# Designing a minibinder against an NlpC/P60 domain

How does a helical protein grip a surface made largely of loops? This site, on an NlpC/P60 domain-containing protein from Eubacteriales, mixes exposed backbone, amides and charges with scattered hydrophobic side chains. A binder must make up for the water it strips from those polar groups.

Target sequence: MAYVTWVTPATWDGKYPLPDLPAGKIWTGPYQNSEGTGYSCIGFARMVLDATYGRGSSLSKVSFSEVSPQDAFKNIKKGARVTFSRGGDQQHGLIVASKSSSGIKAYDCNVKDDNTISYYDLSWARMKEKYTGIIGGYNPSAR

Starting minibinder, 91 residues: SREARERAKRAAPEILQAIAAFLAAAQDGDREAMRRARERFLSLIDDAEVLAEVRGDEKMLRAIGSGEVSEEFFRSLLKLVNRYMRRHGVQ

Backbone model:
């Protein structure tokens, strides 16, 4: 059974993972917001962004065959929710916990197909291997 | 058929949630929650299209048929159901 505990500026230190959603914990959803009902990786990423910064500006679609992952992430900020394409109708959603010159620290669910929360480094090279591009998401909103 | 495929797409999230509820309960050591999740899973697992992912796995089919489903069974099936949902855009 998975649940979300509200995080506020007074109780949240701006760090990932969230206290009630540590790496290794099982989470399946559902999570419902104005975008619909999400499960697994999509629902988790929606839930985390909504609980932290909220949705800011939407992310542009980009193909990694045309734009390198690093260039695509130029304007994507810490806290953003990113939805990738794996090809076809297959997707993956994650939270950008931090960004560096070599990649991102990803915070997501179900990347291992076992509904566990994960917190891990994702290099630009590995991102290009796994995903065909960005198909949606949001930068964090200003609080 | 199309109708069967649409039924499977609607059922898969509920089946996933039952499997994951079992595994989450196991993680917490909550035996009563494990029992309830197992019962819910067995009540849901009539969907032929989702079961097609386990076709050819005699051990898994026997476990479903007998109702003797273990944590190992659920971990294996969870991966298959996730793969099915991802392939069919159910997320």
């Amino acid at each position: 059974m998975a649940y979300v505990t509200w995080v506020t500026p007074a109780t949240w230190d701006g760090k990932y993972p969230l206290p009630d959603l540590p790496a290794g914990k099982i989470w399946t959803g559902p999570y419902q917001n104005s975008e619909g009902t999400g499960y697994s990786c999509i629902g988790f990423a929606r839930m985390v962004l909504d609980a932290t910064y909220g949705r800011g500006s939407s992310l542009s679609k980009v193909s990694f065959s045309e734009v390198s992952p690093q260039d695509a992430f130029k304007n994507i900020k810490k806290g953003a929710r990113v939805t990738f394409s794996r090809g076809g109708d297959q997707q993956h959603g994650l939270i950008v916990a931090s960004k560096s010159s070599s990649g991102i620290k990803a915070y997501d669910c179900n990347v291992k197909d076992d509904n566990t929360i994960s917190y891990y480094d994702l290099s630009w090279a590995r991102m290009k291997e796994k995903y065909t591009g960005i198909i949606g998401g949001y930068n964090p909103s200003a609080r | 058929s199309r109708e069967a495929r649409e039924r499977a797409k609607r059922a898969a999230p509920e089946i996933l949630q039952a499997i994951a509820a079992f595994l989450a309960a196991a993680q917490d050591g909550d035996r009563e929650a494990m029992r309830r999740a197992r019962e819910r899973f067995l009540s849901l697992i009539d969907d032929a299209e989702v079961l097609a992912e386990v076709r050819g796995d005699e051990k898994m089919l026997r476990a479903i048929g007998s109702g003797e489903v273990s944590e190992e069974f659920f971990r294996s099936l969870l991966k298959l159901v996730n793969r099915y949902m991802r392939r069919h855009g159910v997320q």

All structures and outcomes here are computed from models of the interface, not measured. Swaps are always in the binder, and each design is built from and compared with the incumbent, the best design so far.

## The target's asparagines and neighbouring loops

The first design combines Gln17Leu and Asn82Phe. Gln17, in helix 1, hydrogen-bonds to the backbone of target Gly29. Asn82, in helix 4, bonds to target Asn110, Asn115 and the Asp113 backbone. Per the model, the pair probably impairs recognition severely. No reliable binding arrangement emerges. Neither new side chain can replace those hydrogen bonds, though the blame cannot be divided.

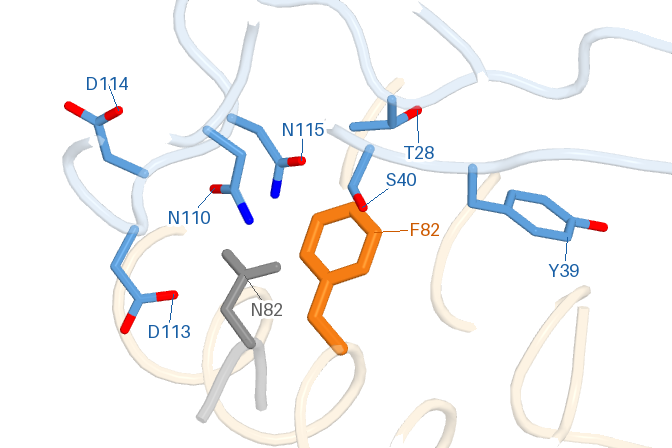
Asn82Phe near target Asn110, Asp113 and Asn115, with the old side chain gray, the new one orange and target residues blue. Only one of the repeated predictions is pictured each time, with dashes for its possible hydrogen bonds; the text follows the consensus of the predictions, so the two can differ.

Next come Gln27Tyr and Asn82Tyr. Gln27, in helix 1, bonds to the target's Gly24 backbone and rests against its Ile26, while Asn82 holds the polar network just described. If these swaps are introduced, binding is predicted to weaken greatly. The complex cannot be modelled with confidence. Tyrosine can hydrogen-bond, but its long, rigid ring probably cannot reproduce an amide's geometry.

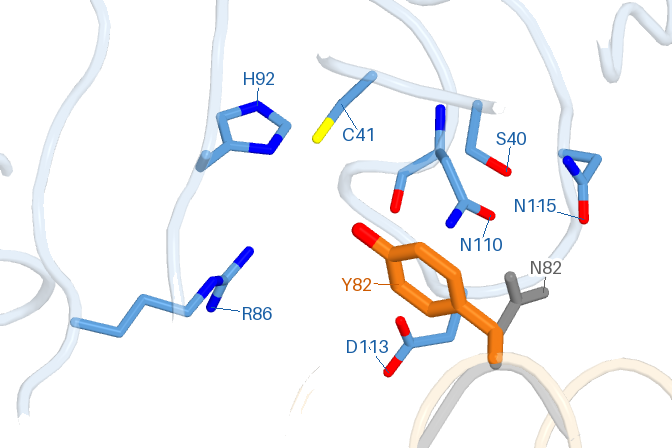
Asn82Tyr, overlaid on the incumbent's pose, near target Asn110, Asp113 and Asn115.

Leu16Gln changes a helix 1 residue that only grazes target Thr28, Ser40 and Asn115. Against the incumbent, the variant is predicted to bind much tighter. Gln16 hydrogen-bonds to the target's Tyr39 backbone and Asn115, apparently satisfying polar groups that leucine could not. Binder Gln17 also settles against target Pro30, and binder Gln27 gains contact with target Lys25 and a bond to the Ile26 backbone. This design becomes the incumbent.

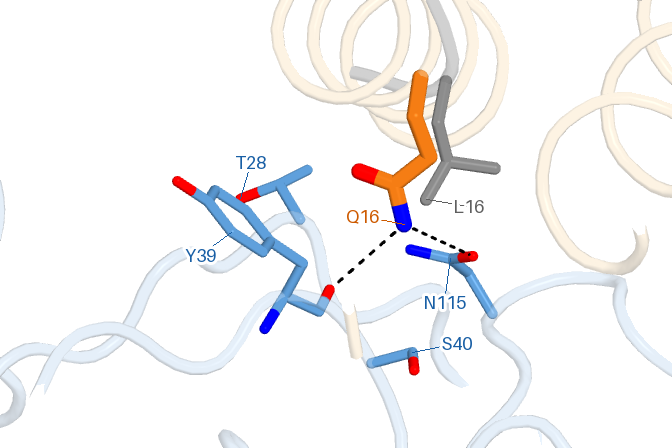
Leu16Gln among target Thr28, Tyr39, Ser40 and Asn115.

## Around the target's Asp113 and Asp114

Ala21Ile is paired with Arg83His. Ala21, in helix 1, brushes target Thr28, and Arg83, in helix 4, forms a salt bridge with target Asp113. The model suggests that these swaps impair recognition. Ile21 makes fuller contact with Thr28, but His83 scarcely reaches Asp113, and binder Gln16 loses its bond to target Asn115. The added hydrophobic contact seems not to repay the polar losses.

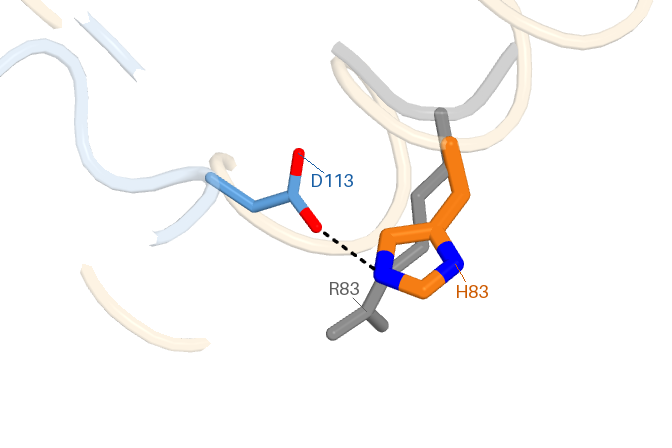
Arg83His beside target Asp113.

Ala24Lys and Arg83Leu replace a helix 1 methyl group lying against target Ile26 and the same salt-bridging arginine. With both introduced, binding is expected to weaken sharply. The model finds no dependable placement. Lysine may crowd a snug nonpolar contact, and leucine offers the aspartate no countercharge.

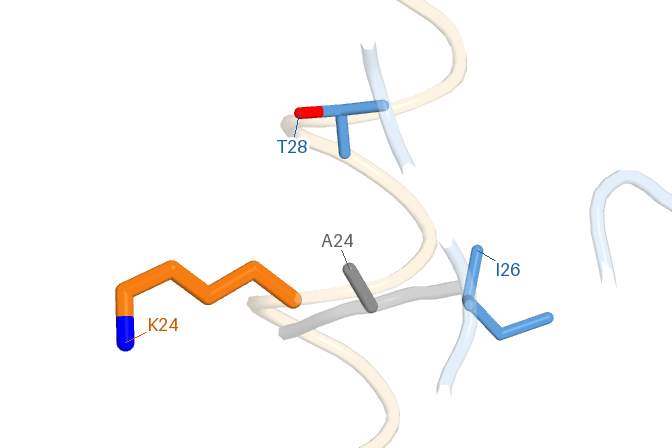
Ala24Lys, overlaid on the incumbent's pose, near target Ile26 and Thr28.

Another design joins Leu78Phe with Arg83Ala. Leu78, in helix 4, lies against target Asp114 and Asn115, beside the Asp113 that binder Arg83 engages. Relative to the incumbent, predicted binding is far weaker. The binder's position becomes uncertain. Either the bulkier ring or the missing charge could be responsible.

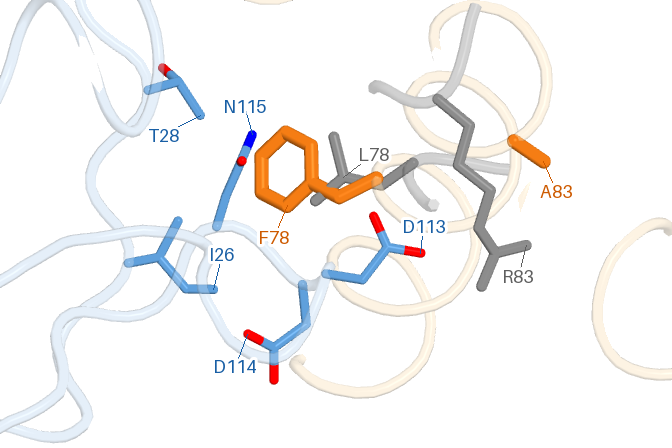
Leu78Phe and Arg83Ala, with target Ile26, Thr28, Asp113, Asp114 and Asn115.

Asn82Gln, made alone, adds a methylene to the amide that bonds to target Asn110, Asn115 and the Asp113 backbone. Per the model, it probably damages recognition badly. No trustworthy complex results. Since the functional group is unchanged, this position appears to demand asparagine's exact reach, which also fits the results with phenylalanine and tyrosine.

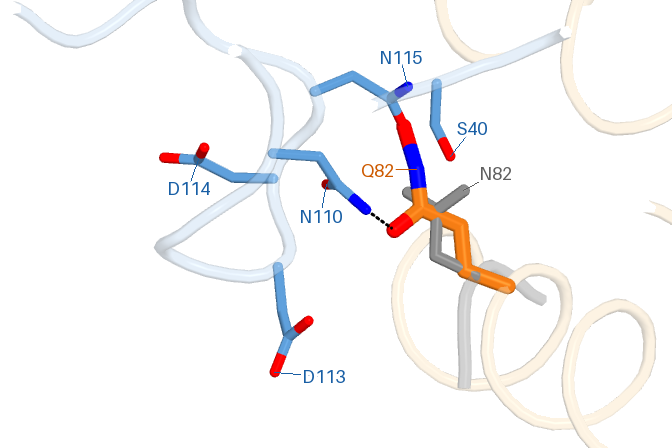
Asn82Gln near target Asn110, Asp113 and Asn115.

Met34Phe accompanies Lys79Arg. Met34, in helix 2, has no lasting contact with the target, while Lys79, in helix 4, leans on target Asp113. If both are introduced, predicted binding falls steeply. Phe34 stays clear of the target, and Arg79 forms a salt bridge with target Asp114. However, the binder moves, losing its Ala20 and Ala24 contacts with target Thr28 and Ile26, and its Gln16 bond to Asn115. The new bridge apparently cannot offset this displacement, which either swap might cause.

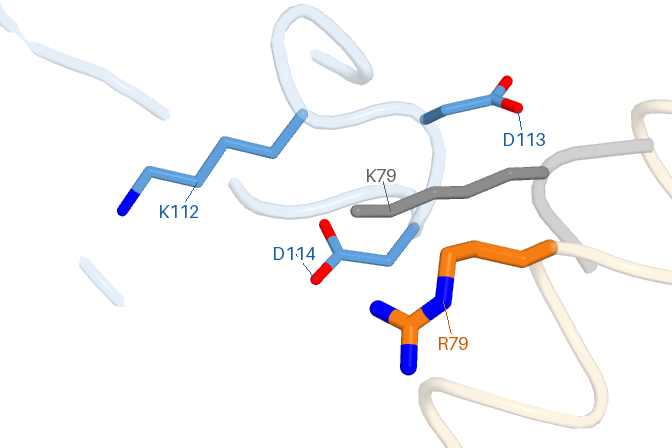
Lys79Arg near target Lys112, Asp113 and Asp114.

## The target's Ile26 and Asn115 surfaces

Gln27Leu and Leu78Val alter both contacting helices. Gln27 bonds to the backbone of target Gly24 and Ile26, and Leu78 covers target Asp114 and Asn115. The variant is predicted to bind far more weakly than the incumbent. Its docking is unresolved. Leucine cannot make the glutamine's bonds, while valine is shorter than leucine and less comfortable in a helix, so both are plausible culprits.

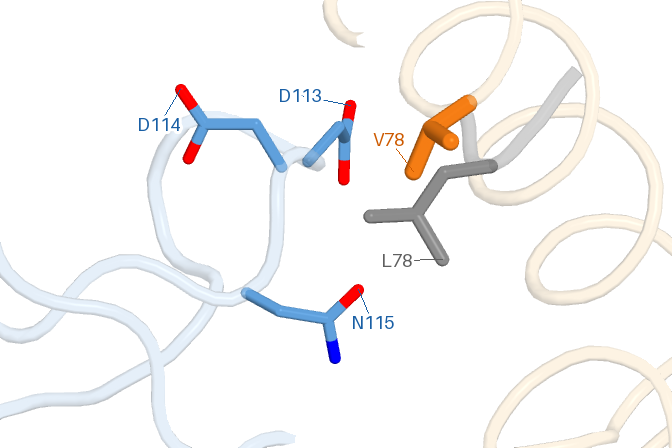
Leu78Val near target Asp113, Asp114 and Asn115.

Leu23His is tried with Leu78Phe. Leu23, in helix 1, just skims target Ile26, and Leu78 again starts against target Asp114 and Asn115. By the model's estimate, recognition suffers heavily. His23 meets Ile26, and Phe78 extends its contacts to target Ile26 and Thr28. Yet the binder is repositioned: its Gln16 loses target Asn115, and its Gln17 loses Pro30. The rings may wedge helix 1 out of register.

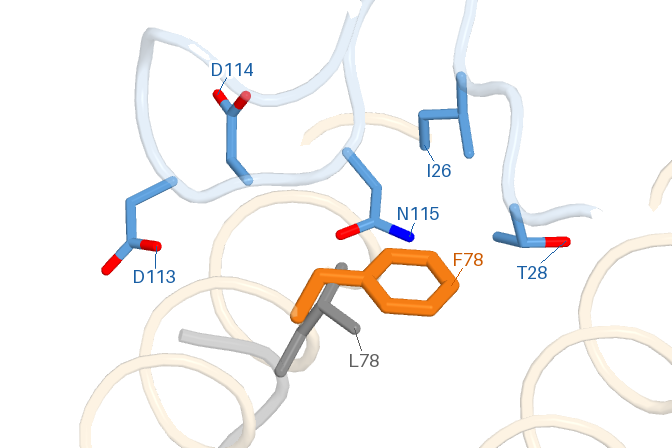
Leu78Phe among target Ile26, Thr28, Asp114 and Asn115.

## The target's Gln90 and Tyr39 region

Ile19Ala comes with Arg87Leu. Ile19, in helix 1, makes no persistent target contact, and Arg87, in helix 4, only brushes target Gln90. With these swaps, binding is predicted to improve greatly. Ala19 remains out of contact, while Leu87 rests against Gln90. The binder's C-terminal Gln91 gains contact with target Cys41 and a backbone hydrogen bond with Gly43, and binder Arg83 sits closer against target Asp113, although binder Ala20 leaves Thr28. Leucine may help seat this end of the binder, but an indirect effect of Ala19 cannot be excluded. Both swaps pass into the new incumbent.

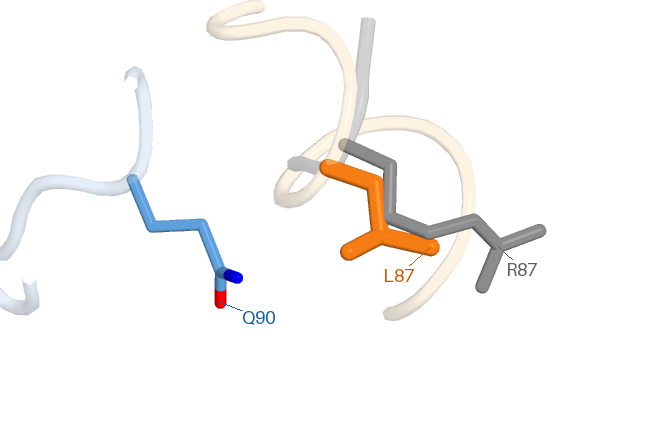
Arg87Leu beside target Gln90.

The next design carries Leu78His and Arg86Ser. Leu78 lies on target Asp114 and Asn115. The binder's Arg86, in helix 4, bridges to target Asp113 and hydrogen-bonds to Gln90, while sitting close to the target's own, like-charged Arg86. Compared with the incumbent, modelled binding is much weaker. His78 keeps leucine's neighbours, but Ser86 hardly reaches Gln90, and binder Asn82 loses its bond to target Asn115. The arginine's attractions probably outweigh its repulsion, though histidine may share the blame.

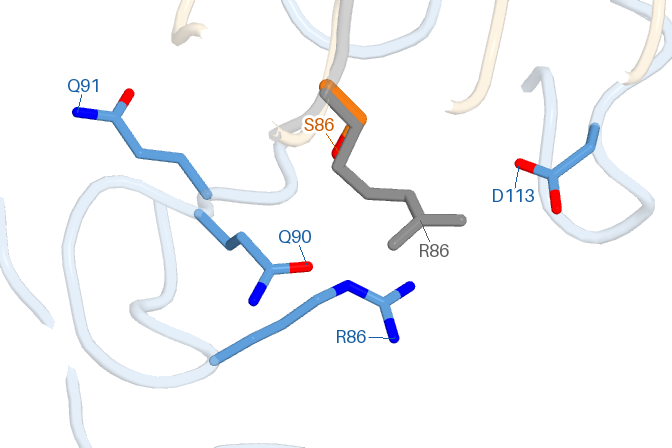
Arg86Ser near the target's Arg86, Gln90, Gln91 and Asp113.

In helix 1, Pro13Thr and Gln17Glu replace residues resting on target Tyr39 and Pro30, respectively. Per the model, the pair probably impairs recognition. Both contacts survive, and binder Asp28 gains a salt bridge with target Lys25, but binder Gln91 loses its backbone bond with target Gly43. The local contacts do not explain the decline.

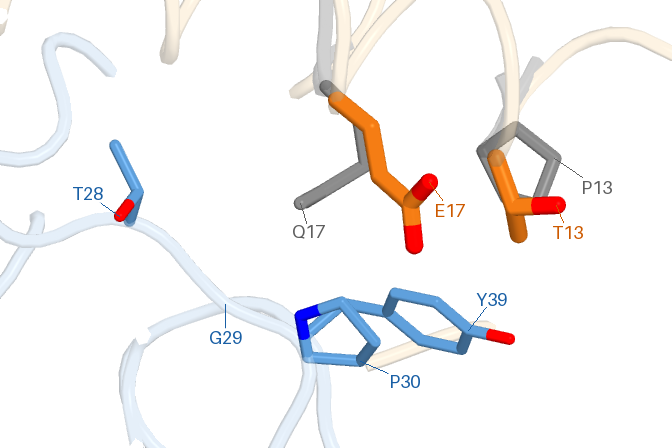
Gln17Glu and Pro13Thr, with target Gly29, Pro30 and Tyr39.

Leu78Met and Met85Leu exchange side chains along helix 4, where Leu78 meets target Asp114 and Asn115 and Met85 meets target Tyr39. If the exchange is made, binding is expected to weaken. Met78 retains those contacts, but Leu85 is nearly out of reach of Tyr39, and binder Gln16 loses its bond to target Asn115. Methionine's length may matter at position 85, though neither swap is isolated.

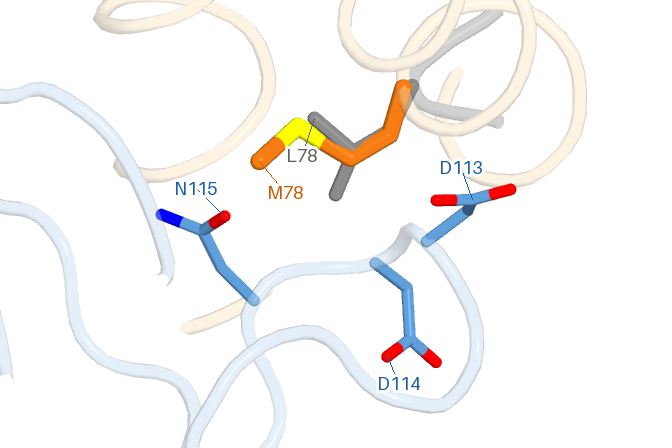
Leu78Met near target Asp113, Asp114 and Asn115.

Gln16Ile is combined with Gln17Glu. Gln16 bonds to the target's Tyr39 backbone and Asn115, and Gln17 lies against target Pro30. Set against the incumbent, this variant has far weaker predicted binding. Both new residues make only glancing contacts. Binder Leu87 also leaves target Gln90, and binder Gln91 loses its backbone bonds to target Ser40. Glu17 confounds the comparison, but isoleucine, like the original leucine, cannot supply the hydrogen bonds that seem to make glutamine useful here.

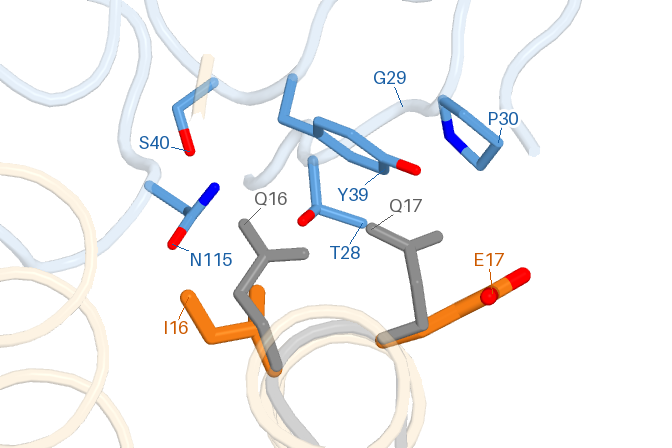
Gln17Glu and Gln16Ile near target Gly29, Pro30, Tyr39 and Asn115.

## The binder's tail and helix 4

Gln91Phe changes the binder's C-terminal residue, which nestles against target Cys41 and Ile42 and bonds through its backbone to target Tyr39, Ser40 and Gly43. The model indicates a severe loss of recognition. It yields no credible bound structure. Phenylalanine has the same backbone atoms, so its ring probably prevents the tail from settling where those bonds can form.

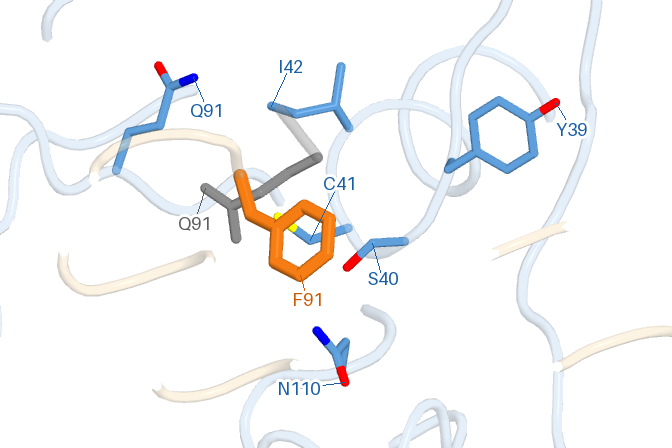
Gln91Phe near target Tyr39, Ser40, Cys41 and Ile42.

Arg83Tyr, on its own, replaces an arginine that lies against target Asp113 and pairs with its charge. If it is introduced, binding is predicted to weaken. Tyr83 makes only marginal contact with Asp113, and binder Gln91 loses its backbone bond with target Gly43. Together with the histidine, leucine and alanine designs, this suggests that the position benefits from a long, positive side chain.

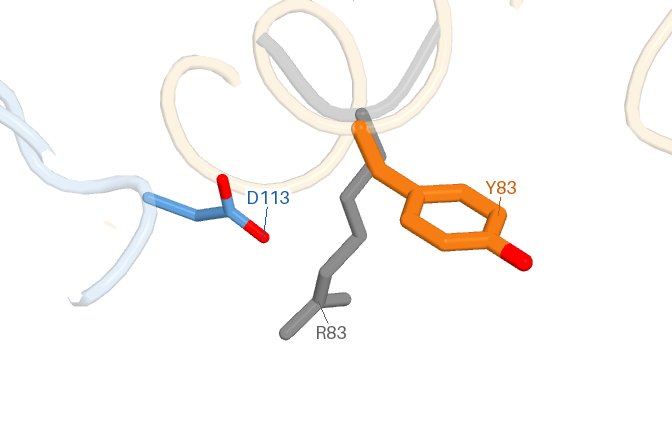
Arg83Tyr beside target Asp113.

## What this target wants from a binder

The best design overall carries Leu16Gln, Ile19Ala and Arg87Leu. Its interface is modelled confidently, and its predicted binding is far stronger than that of the starting design.

Final sequence: SREARERAKRAAPEIQQAAAAFLAAAQDGDREAMRRARERFLSLIDDAEVLAEVRGDEKMLRAIGSGEVSEEFFRSLLKLVNRYMRLHGVQ

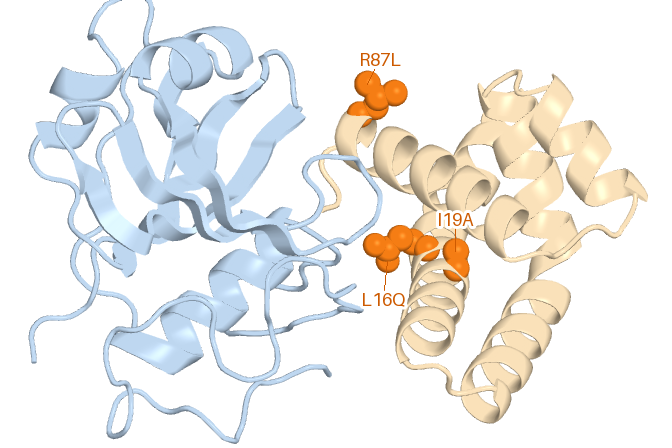
The final complex, with the target pale blue, the binder pale orange and side chains that differ from the start as orange spheres.

The predictions favor precisely placed amides: binder Gln16 for the target's Tyr39 backbone and Asn115, binder Asn82 for target Asn110, Asn115 and the Asp113 backbone, and binder Gln91 to let the tail lie along target Tyr39 through Gly43. They also favor Arg83 opposite target Asp113.

Evidence from paired swaps is less direct. In the binder, it supports Gln27 for backbone bonds around target Ile26, Arg86 for target Asp113 and Gln90, and a small Ala24 against target Ile26. It also supports nonpolar Leu78 over target Asp114 and Asn115, Met85 against target Tyr39, and Leu87 against target Gln90, the last together with Ala19.

The predictions argue against lengthening binder residue 82, removing the charge at 83, or putting aromatic rings at 78, 82 or 91. Extra contacts, even new salt bridges, appear to be a poor trade when the existing hydrogen bonds are disturbed.